A nanobody against a bacterial radical SAM protein

The starting design was a nanobody that sat against a largely helical patch of a bacterial radical SAM protein, touching it with all three CDR loops and part of its framework.

Target sequence: MLMKIKEILAKTILTKTAISSFDYCINPYVGCGHGCRYCYASFMKRFTGHLEPWGEFIDIKVNAPYLLRKQLKRAKPGTIALSTVTDPYQPVEKKYQLTRKCLEVLLEAQFSINLLTRSALCLRDIDLFKRFKKIEIGLSITTHDEEIKKIFEPYSPSIRTRINTLRALHQEKIPTYVFIGPMLPLDPKPMATMLDGLVDEVLIDRMNYPNKVASVYHKAKLDEYLEENYFHLAGMELKERFEEKGVSVSMVF

Starting nanobody: QVQLVETGGGLVQPGGSLRLSCTASGFTFSDYVMYWVRQAPGKGLEWLSGITHGGRFKSYARSVKGRFTISRDNAKNTLYLQMNSLQPDDTAVYFCVKKEHDYFGLKSKTYWGQGTQVTVSS

Modelled complex:
Amino acid sequence: MLMKIKEILAKTILTKTAISSFDYCINPYVGCGHGCRYCYASFMKRFTGHLEPWGEFIDIKVNAPYLLRKQLKRAKPGTIALSTVTDPYQPVEKKYQLTRKCLEVLLEAQFSINLLTRSALCLRDIDLFKRFKKIEIGLSITTHDEEIKKIFEPYSPSIRTRINTLRALHQEKIPTYVFIGPMLPLDPKPMATMLDGLVDEVLIDRMNYPNKVASVYHKAKLDEYLEENYFHLAGMELKERFEEKGVSVSMVF
Amino acid sequence: QVQLVETGGGLVQPGGSLRLSCTASGFTFSDYVMYWVRQAPGKGLEWLSGITHGGRFKSYARSVKGRFTISRDNAKNTLYLQMNSLQPDDTAVYFCVKKEHDYFGLKSKTYWGQGTQVTVSS
Repeated sequence: MLMKIKEILAKTILTKTAISSFDYCINPYVGCGHGCRYCYASFMKRFTGHLEPWGEFIDIKVNAPYLLRKQLKRAKPGTIALSTVTDPYQPVEKKYQLTRKCLEVLLEAQFSINLLTRSALCLRDIDLFKRFKKIEIGLSITTHDEEIKKIFEPYSPSIRTRINTLRALHQEKIPTYVFIGPMLPLDPKPMATMLDGLVDEVLIDRMNYPNKVASVYHKAKLDEYLEENYFHLAGMELKERFEEKGVSVSMVF
Repeated sequence: QVQLVETGGGLVQPGGSLRLSCTASGFTFSDYVMYWVRQAPGKGLEWLSGITHGGRFKSYARSVKGRFTISRDNAKNTLYLQMNSLQPDDTAVYFCVKKEHDYFGLKSKTYWGQGTQVTVSS
């Protein structure tokens, strides 16, 4: 299916958030080109007027950097989540560079940044990351298994690419964390081994919307990996393995 | 070849206690999450408890939480289930379980012991 891409003018870009760790969020795009089978942000489709399925459209907020500069004049310093319902480094970012431009604006006022992506494109902006007084780059790595990745995240980067991205960020001494969320079918031992020495902090979350993906699990004969006892015990096993190596772990379920 | 051998089952009166043991061989025991599962007469399999590879974290089914305690001794390759306050509906065959995950074939493999009978009866 072809991706429908539409340029729009947003009315606002910097939004206060109730998420306790952040003061604001910024979403330069509507929709996400990664097309994950489990995407919780799909609820956003109902606010868009789009008839296309979630994952088949992207609206480009072309005025986002301009709006951000105006809104920051009246904003108190704080922590920005970049992004909460889209991936800031999804494929269209290569062309539109809205995330990069927003980071340049945020850097002028030295806002604190929490950025979450699964994309290697974030490496383009290491020059900016190094200039922030406080920044964290989260990398979504939901499984160690490339076949599981193909089933649930067909248009996202390979697990190897995400590990190489993490390694590059680590080598450049960029503060990073890994988000294992949602926890896709995985074996905790090779999962923890794969991340060894590459990260100081890990967040772990379960599959929170099982009804949306139950048929995908069933077709692949992965039903056991959707059970509550799998998420809890696999999460605890990951936590134990990471903490044995001095990694800080938060299970958010 | 993976081997799991349960011992410690038997007949016990209501309110009594038993300690089940599972001796493991044929794999590096300390590298794996281990489980206890039971099957009551005429019933399906019931997951009871699991323990992380090093024993730091444990999980229990609601039906046994507070009465049963899972533990492991990695130096002896042995998994334990301490069962207290036993009731007639705890009567079942109890199995020690190891799971091996293999995603390349989109399959997992589950290894079972022979099981040990626990009977709670006056």

Residues are numbered sequentially along each chain, not by an antibody scheme. Every structure and every effect on binding described here was computed rather than measured.

The nanobody's CDR2 lay along the target helix bearing Met236, Glu237, Glu240, Glu243 and Glu244. Its Val33, Tyr35 and Ser59 gathered around target Leu233, and its Asp31 formed a salt bridge with target Lys189. CDR3 reached the target's Asp187, Glu224 and Tyr225. Each mutation was made in the nanobody, on the running best.

The first design carried Phe104Tyr in CDR3, and predicted affinity was essentially unchanged. Either ring only grazed target Asp145, so the added hydroxyl apparently found little to do. The starting design remained the running best.

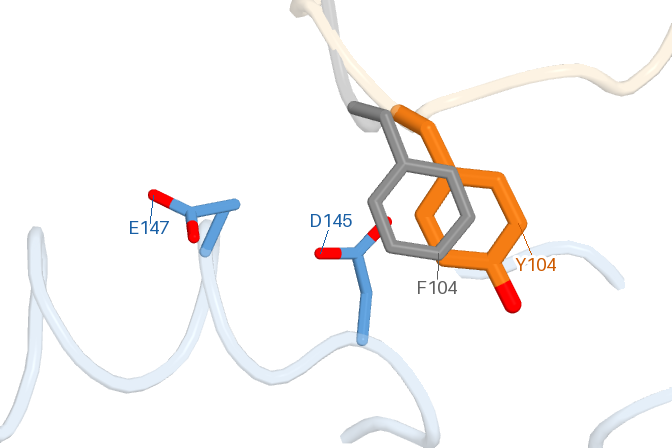
Phe104Tyr is shown near target Asp145 and Glu147, with the old side chain gray, the new one orange and target residues blue. Each close-up shows one of several predicted models, with close polar atoms joined by dashes; a bond that most other predictions lack is treated as absent in the text.

Lys58Arg, in CDR2, left predicted binding about the same and was not kept. The lysine had only brushed target Met236. Arginine preserved the positive charge, but its placement was uncertain.

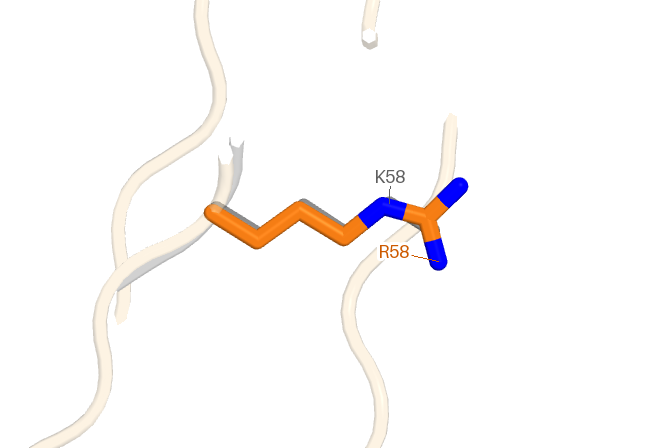
Lys58Arg is shown with no target residue close enough to draw.

His53Arg, also in CDR2, was predicted to weaken binding. The histidine had hydrogen-bonded to target Glu237 and Glu244 while resting against Glu240 and Arg241. The variant could not be placed reliably, but a longer side chain might miss those hydrogen bonds and bring its charge near target Arg241. Histidine stayed.

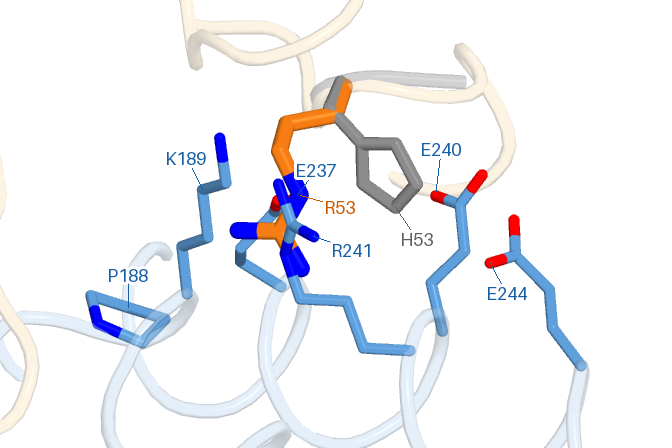
His53Arg is laid onto the earlier pose, among target Glu237, Glu240, Arg241 and Glu244.

With Val33Ser + Ser59Arg, in CDR1 and CDR2, the modelled interface deteriorated. Both original residues had leaned on target Leu233, and the valine also on Glu237. The new contacts were uncertain. Losing a hydrophobic side chain or putting a bulky charge beside the leucine could each have been responsible, and neither mutation was retained.

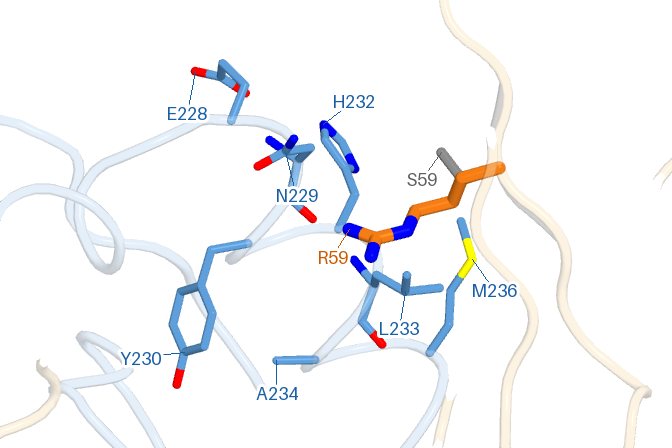
Ser59Arg is overlaid on the earlier pose, near target Asn229, His232, Leu233 and Met236.

Phe57Tyr, in CDR2, was expected to enhance affinity. The phenylalanine had lain against target Met236, Lys239 and Glu240. Tyrosine kept that packing and also reached target Glu243, forming a hydrogen bond. The likely benefit was a hydroxyl donor placed beside a carboxylate without giving up the ring. This design became the running best.

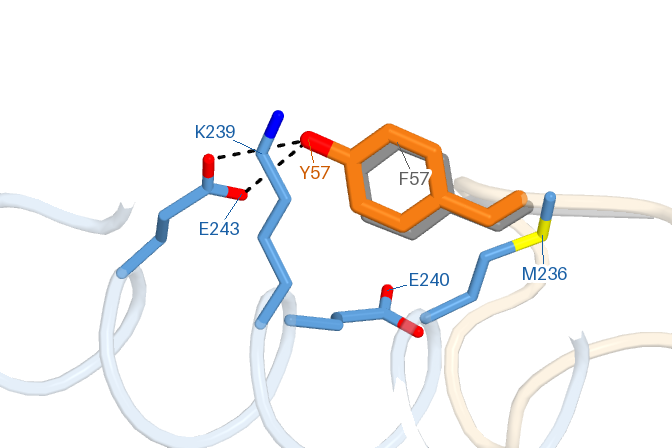
Phe57Tyr is shown with target Met236, Lys239, Glu240 and Glu243.

Predicted affinity decreased sharply with Gly55Arg, in the same loop. The glycine had made only glancing contact with target Glu240, and the arginine had no dependable position. A positive charge might seem suited to this acidic helix, but glycine allows backbone shapes that other residues resist, and the loop may have needed one. The mutation was dropped.

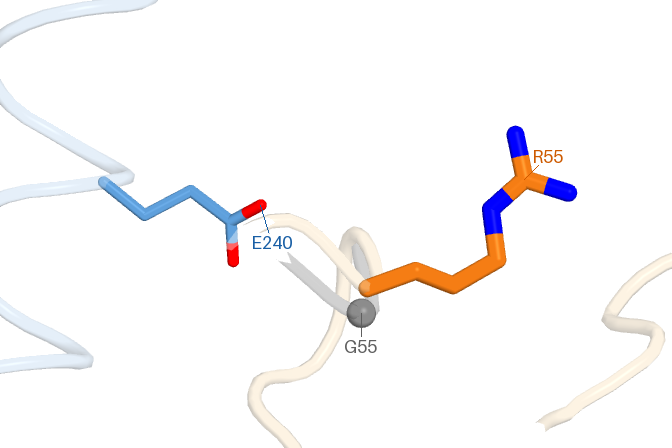
Gly55Arg is shown beside target Glu240.

The next design combined Ile51Val + Gly55Lys, both in CDR2, and was predicted to weaken binding greatly. The isoleucine had scarcely met target Leu233, just as the glycine had scarcely met Glu240, and neither replacement could be located with confidence. The result fitted a need for glycine at position 55, although a cost from the valine could not be excluded. The running best stood.

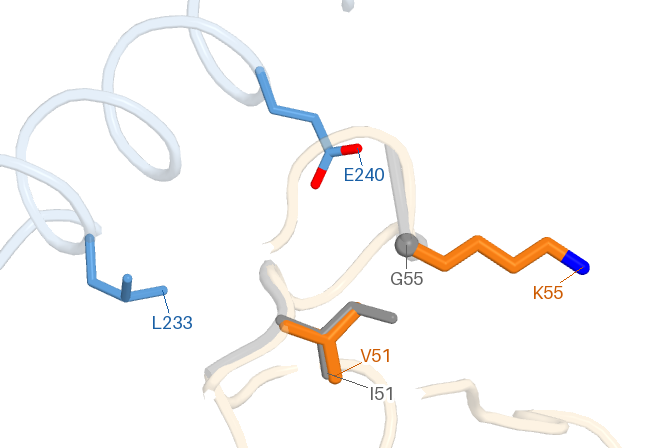
Ile51Val + Gly55Lys is shown with target Leu233 and Glu240.

With Ser108Ile, in CDR3, the modelled interface improved markedly. Serine had hydrogen-bonded to target Glu224, whereas isoleucine packed against both Glu224 and Tyr225. Covering the aromatic ring and the glutamate's carbon chain was probably worth more than a hydrogen bond for which water could compete. Ile108 joined Tyr57 in the running best.

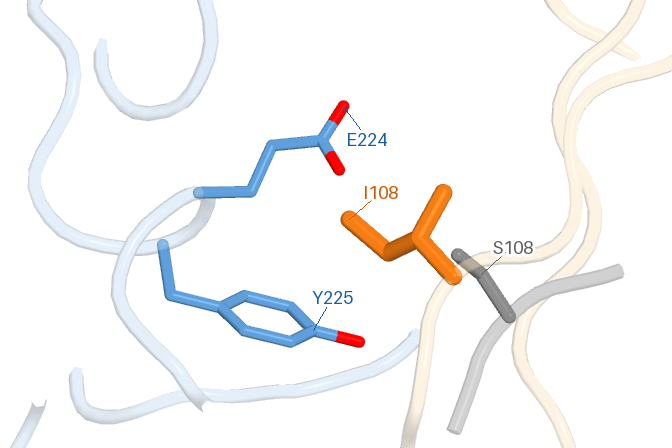
Ser108Ile is shown beside target Glu224 and Tyr225.

His101Phe, also in CDR3, was expected to reduce affinity substantially. Histidine had rested against target Asp187 and Tyr225 and hydrogen-bonded to the latter. Phenylalanine kept the packing and added target Leu186, but could not make the hydrogen bond. The nanobody's Leu106 also lost contact with target His144, suggesting that the polar ring had helped position the loop. Histidine was retained.

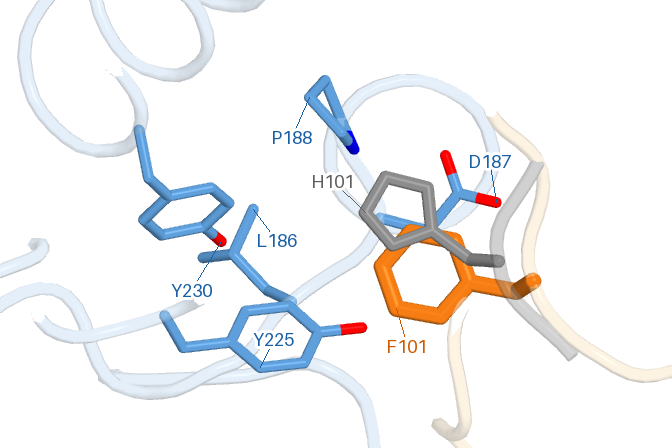
His101Phe is shown among target Leu186, Asp187, Pro188, Tyr225 and Tyr230.

Ile108Asn brought a large decrease in predicted affinity. Where isoleucine had packed against target Glu224 and Tyr225, the polar asparagine merely skimmed them. Elsewhere in CDR3, Leu106 lost its packing with target His144, Asp145 and Pro185. Nanobody Tyr103 gained contact with target Asp145 and Ile148, and nanobody Phe104 with target Glu147, apparently without compensating. Together with the serine comparison, this pointed to a hydrophobic preference at position 108, and isoleucine stayed.

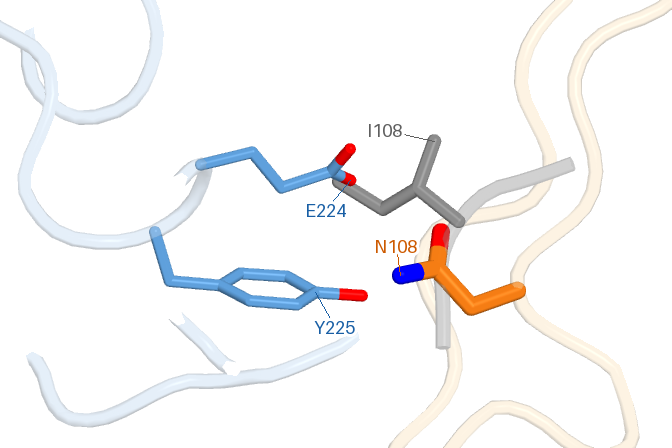
Ile108Asn is shown next to target Glu224 and Tyr225.

With Thr52Leu + Leu106His, the modelled interface deteriorated severely. In CDR2, Thr52 had touched target Met236 and Glu237 and hydrogen-bonded to Glu240. In CDR3, Leu106 had nestled among target His144, Asp145, Ile148, Pro185, Leu186 and Tyr225. No trustworthy arrangement emerged for the variant. Removing the threonine hydroxyl, putting a polar ring in a partly hydrophobic pocket, or both could explain the loss. The pair was discarded.

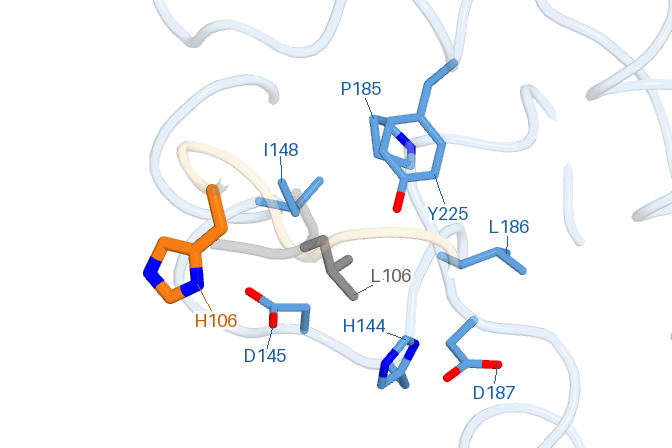
Leu106His is laid onto the earlier pose, among target His144, Ile148, Pro185, Leu186 and Tyr225.

Tyr57Ala, back in CDR2, was predicted to weaken binding considerably. Tyrosine had spanned target Met236, Lys239, Glu240 and Glu243. The alanine's contacts were unresolved, but a methyl group could hardly cover that surface and could not replace the hydrogen bond to Glu243. Tyrosine remained.

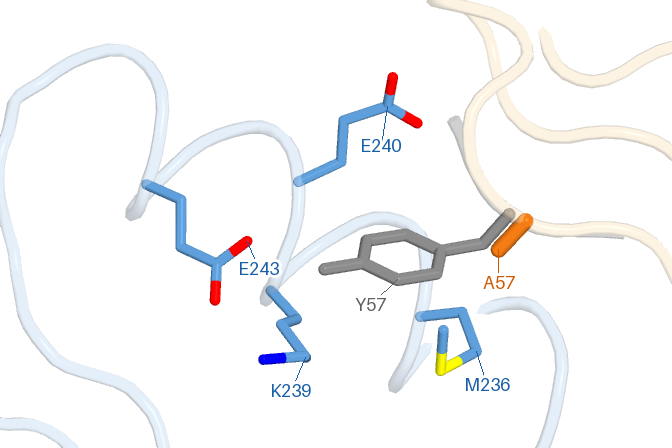
Tyr57Ala is shown with target Met236, Lys239, Glu240 and Glu243.

For Lys58Ser + Tyr103Lys, predicted affinity increased. In CDR2, serine only brushed target Met236, as lysine had. In CDR3, Tyr103 had lacked a steady partner, and the new lysine just reached target Asp145. Charge attraction there may have helped, but such faint contacts did not explain the gain, and neither mutation was tested alone. Both entered the running best.

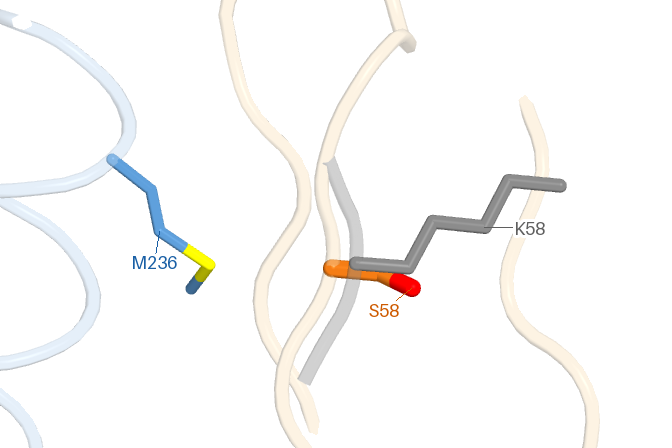
Lys58Ser is shown near target Met236.

Gly105Leu + Lys107Gln, in CDR3, made no appreciable difference to predicted affinity. Glycine had grazed target Ile148 and Leu222, and leucine grazed only the latter. Lysine had hydrogen-bonded to the backbone of target Ala220 and lain against Lys221, whereas glutamine touched these and Tyr225 only lightly. The nanobody's Arg56 also lost its backbone hydrogen bond to target Glu240. The contacts did not reveal why these losses cost so little, and the pair was not kept.

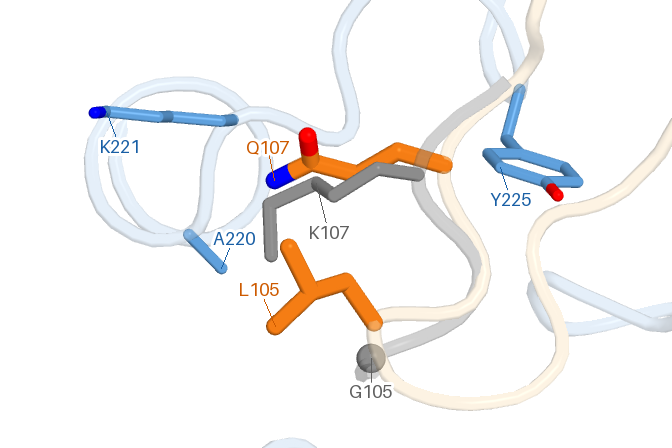
Gly105Leu + Lys107Gln is shown with target Ala220, Lys221 and Tyr225.

The best design overall therefore carried Phe57Tyr + Lys58Ser + Tyr103Lys + Ser108Ile. Its interface was modelled with confidence, and it was predicted to bind far more strongly than the starting design.

Final nanobody: QVQLVETGGGLVQPGGSLRLSCTASGFTFSDYVMYWVRQAPGKGLEWLSGITHGGRYSSYARSVKGRFTISRDNAKNTLYLQMNSLQPDDTAVYFCVKKEHDKFGLKIKTYWGQGTQVTVSS

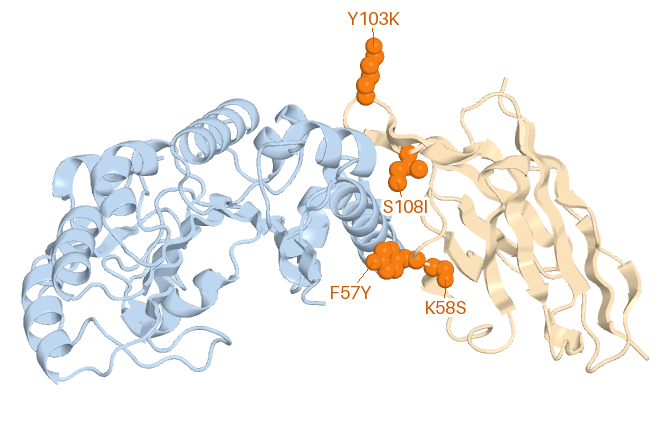
The whole final complex is shown with the target pale blue, the nanobody pale orange and the side chains that differ from the start as orange spheres.

Taken together, the predictions favored a binder that met the target's acidic helix with well-placed hydrogen bond donors in CDR2. That meant a small hydroxyl-bearing Thr52, a compact polar ring at His53, and Tyr57, whose ring covered the helix while its hydroxyl reached target Glu243. Salt bridges from binder Asp31, Arg56 and Lys99 to target Lys189, Glu243 and Glu224, respectively, were also present, though untested. Around target Tyr225, the predictions favored hydrophobic Ile108 and hydrogen-bonding His101 in CDR3, with Leu106 filling the neighboring pocket.

They argued against long, positive side chains in place of binder His53 or Gly55, despite the nearby glutamates, and against removing the ring at 57, a nonpolar ring at 101 or a small polar residue at 108. Less certainly, because those mutations came in pairs, they also favored leaving the binder's Val33, Thr52, Ser59 and Leu106 as they were.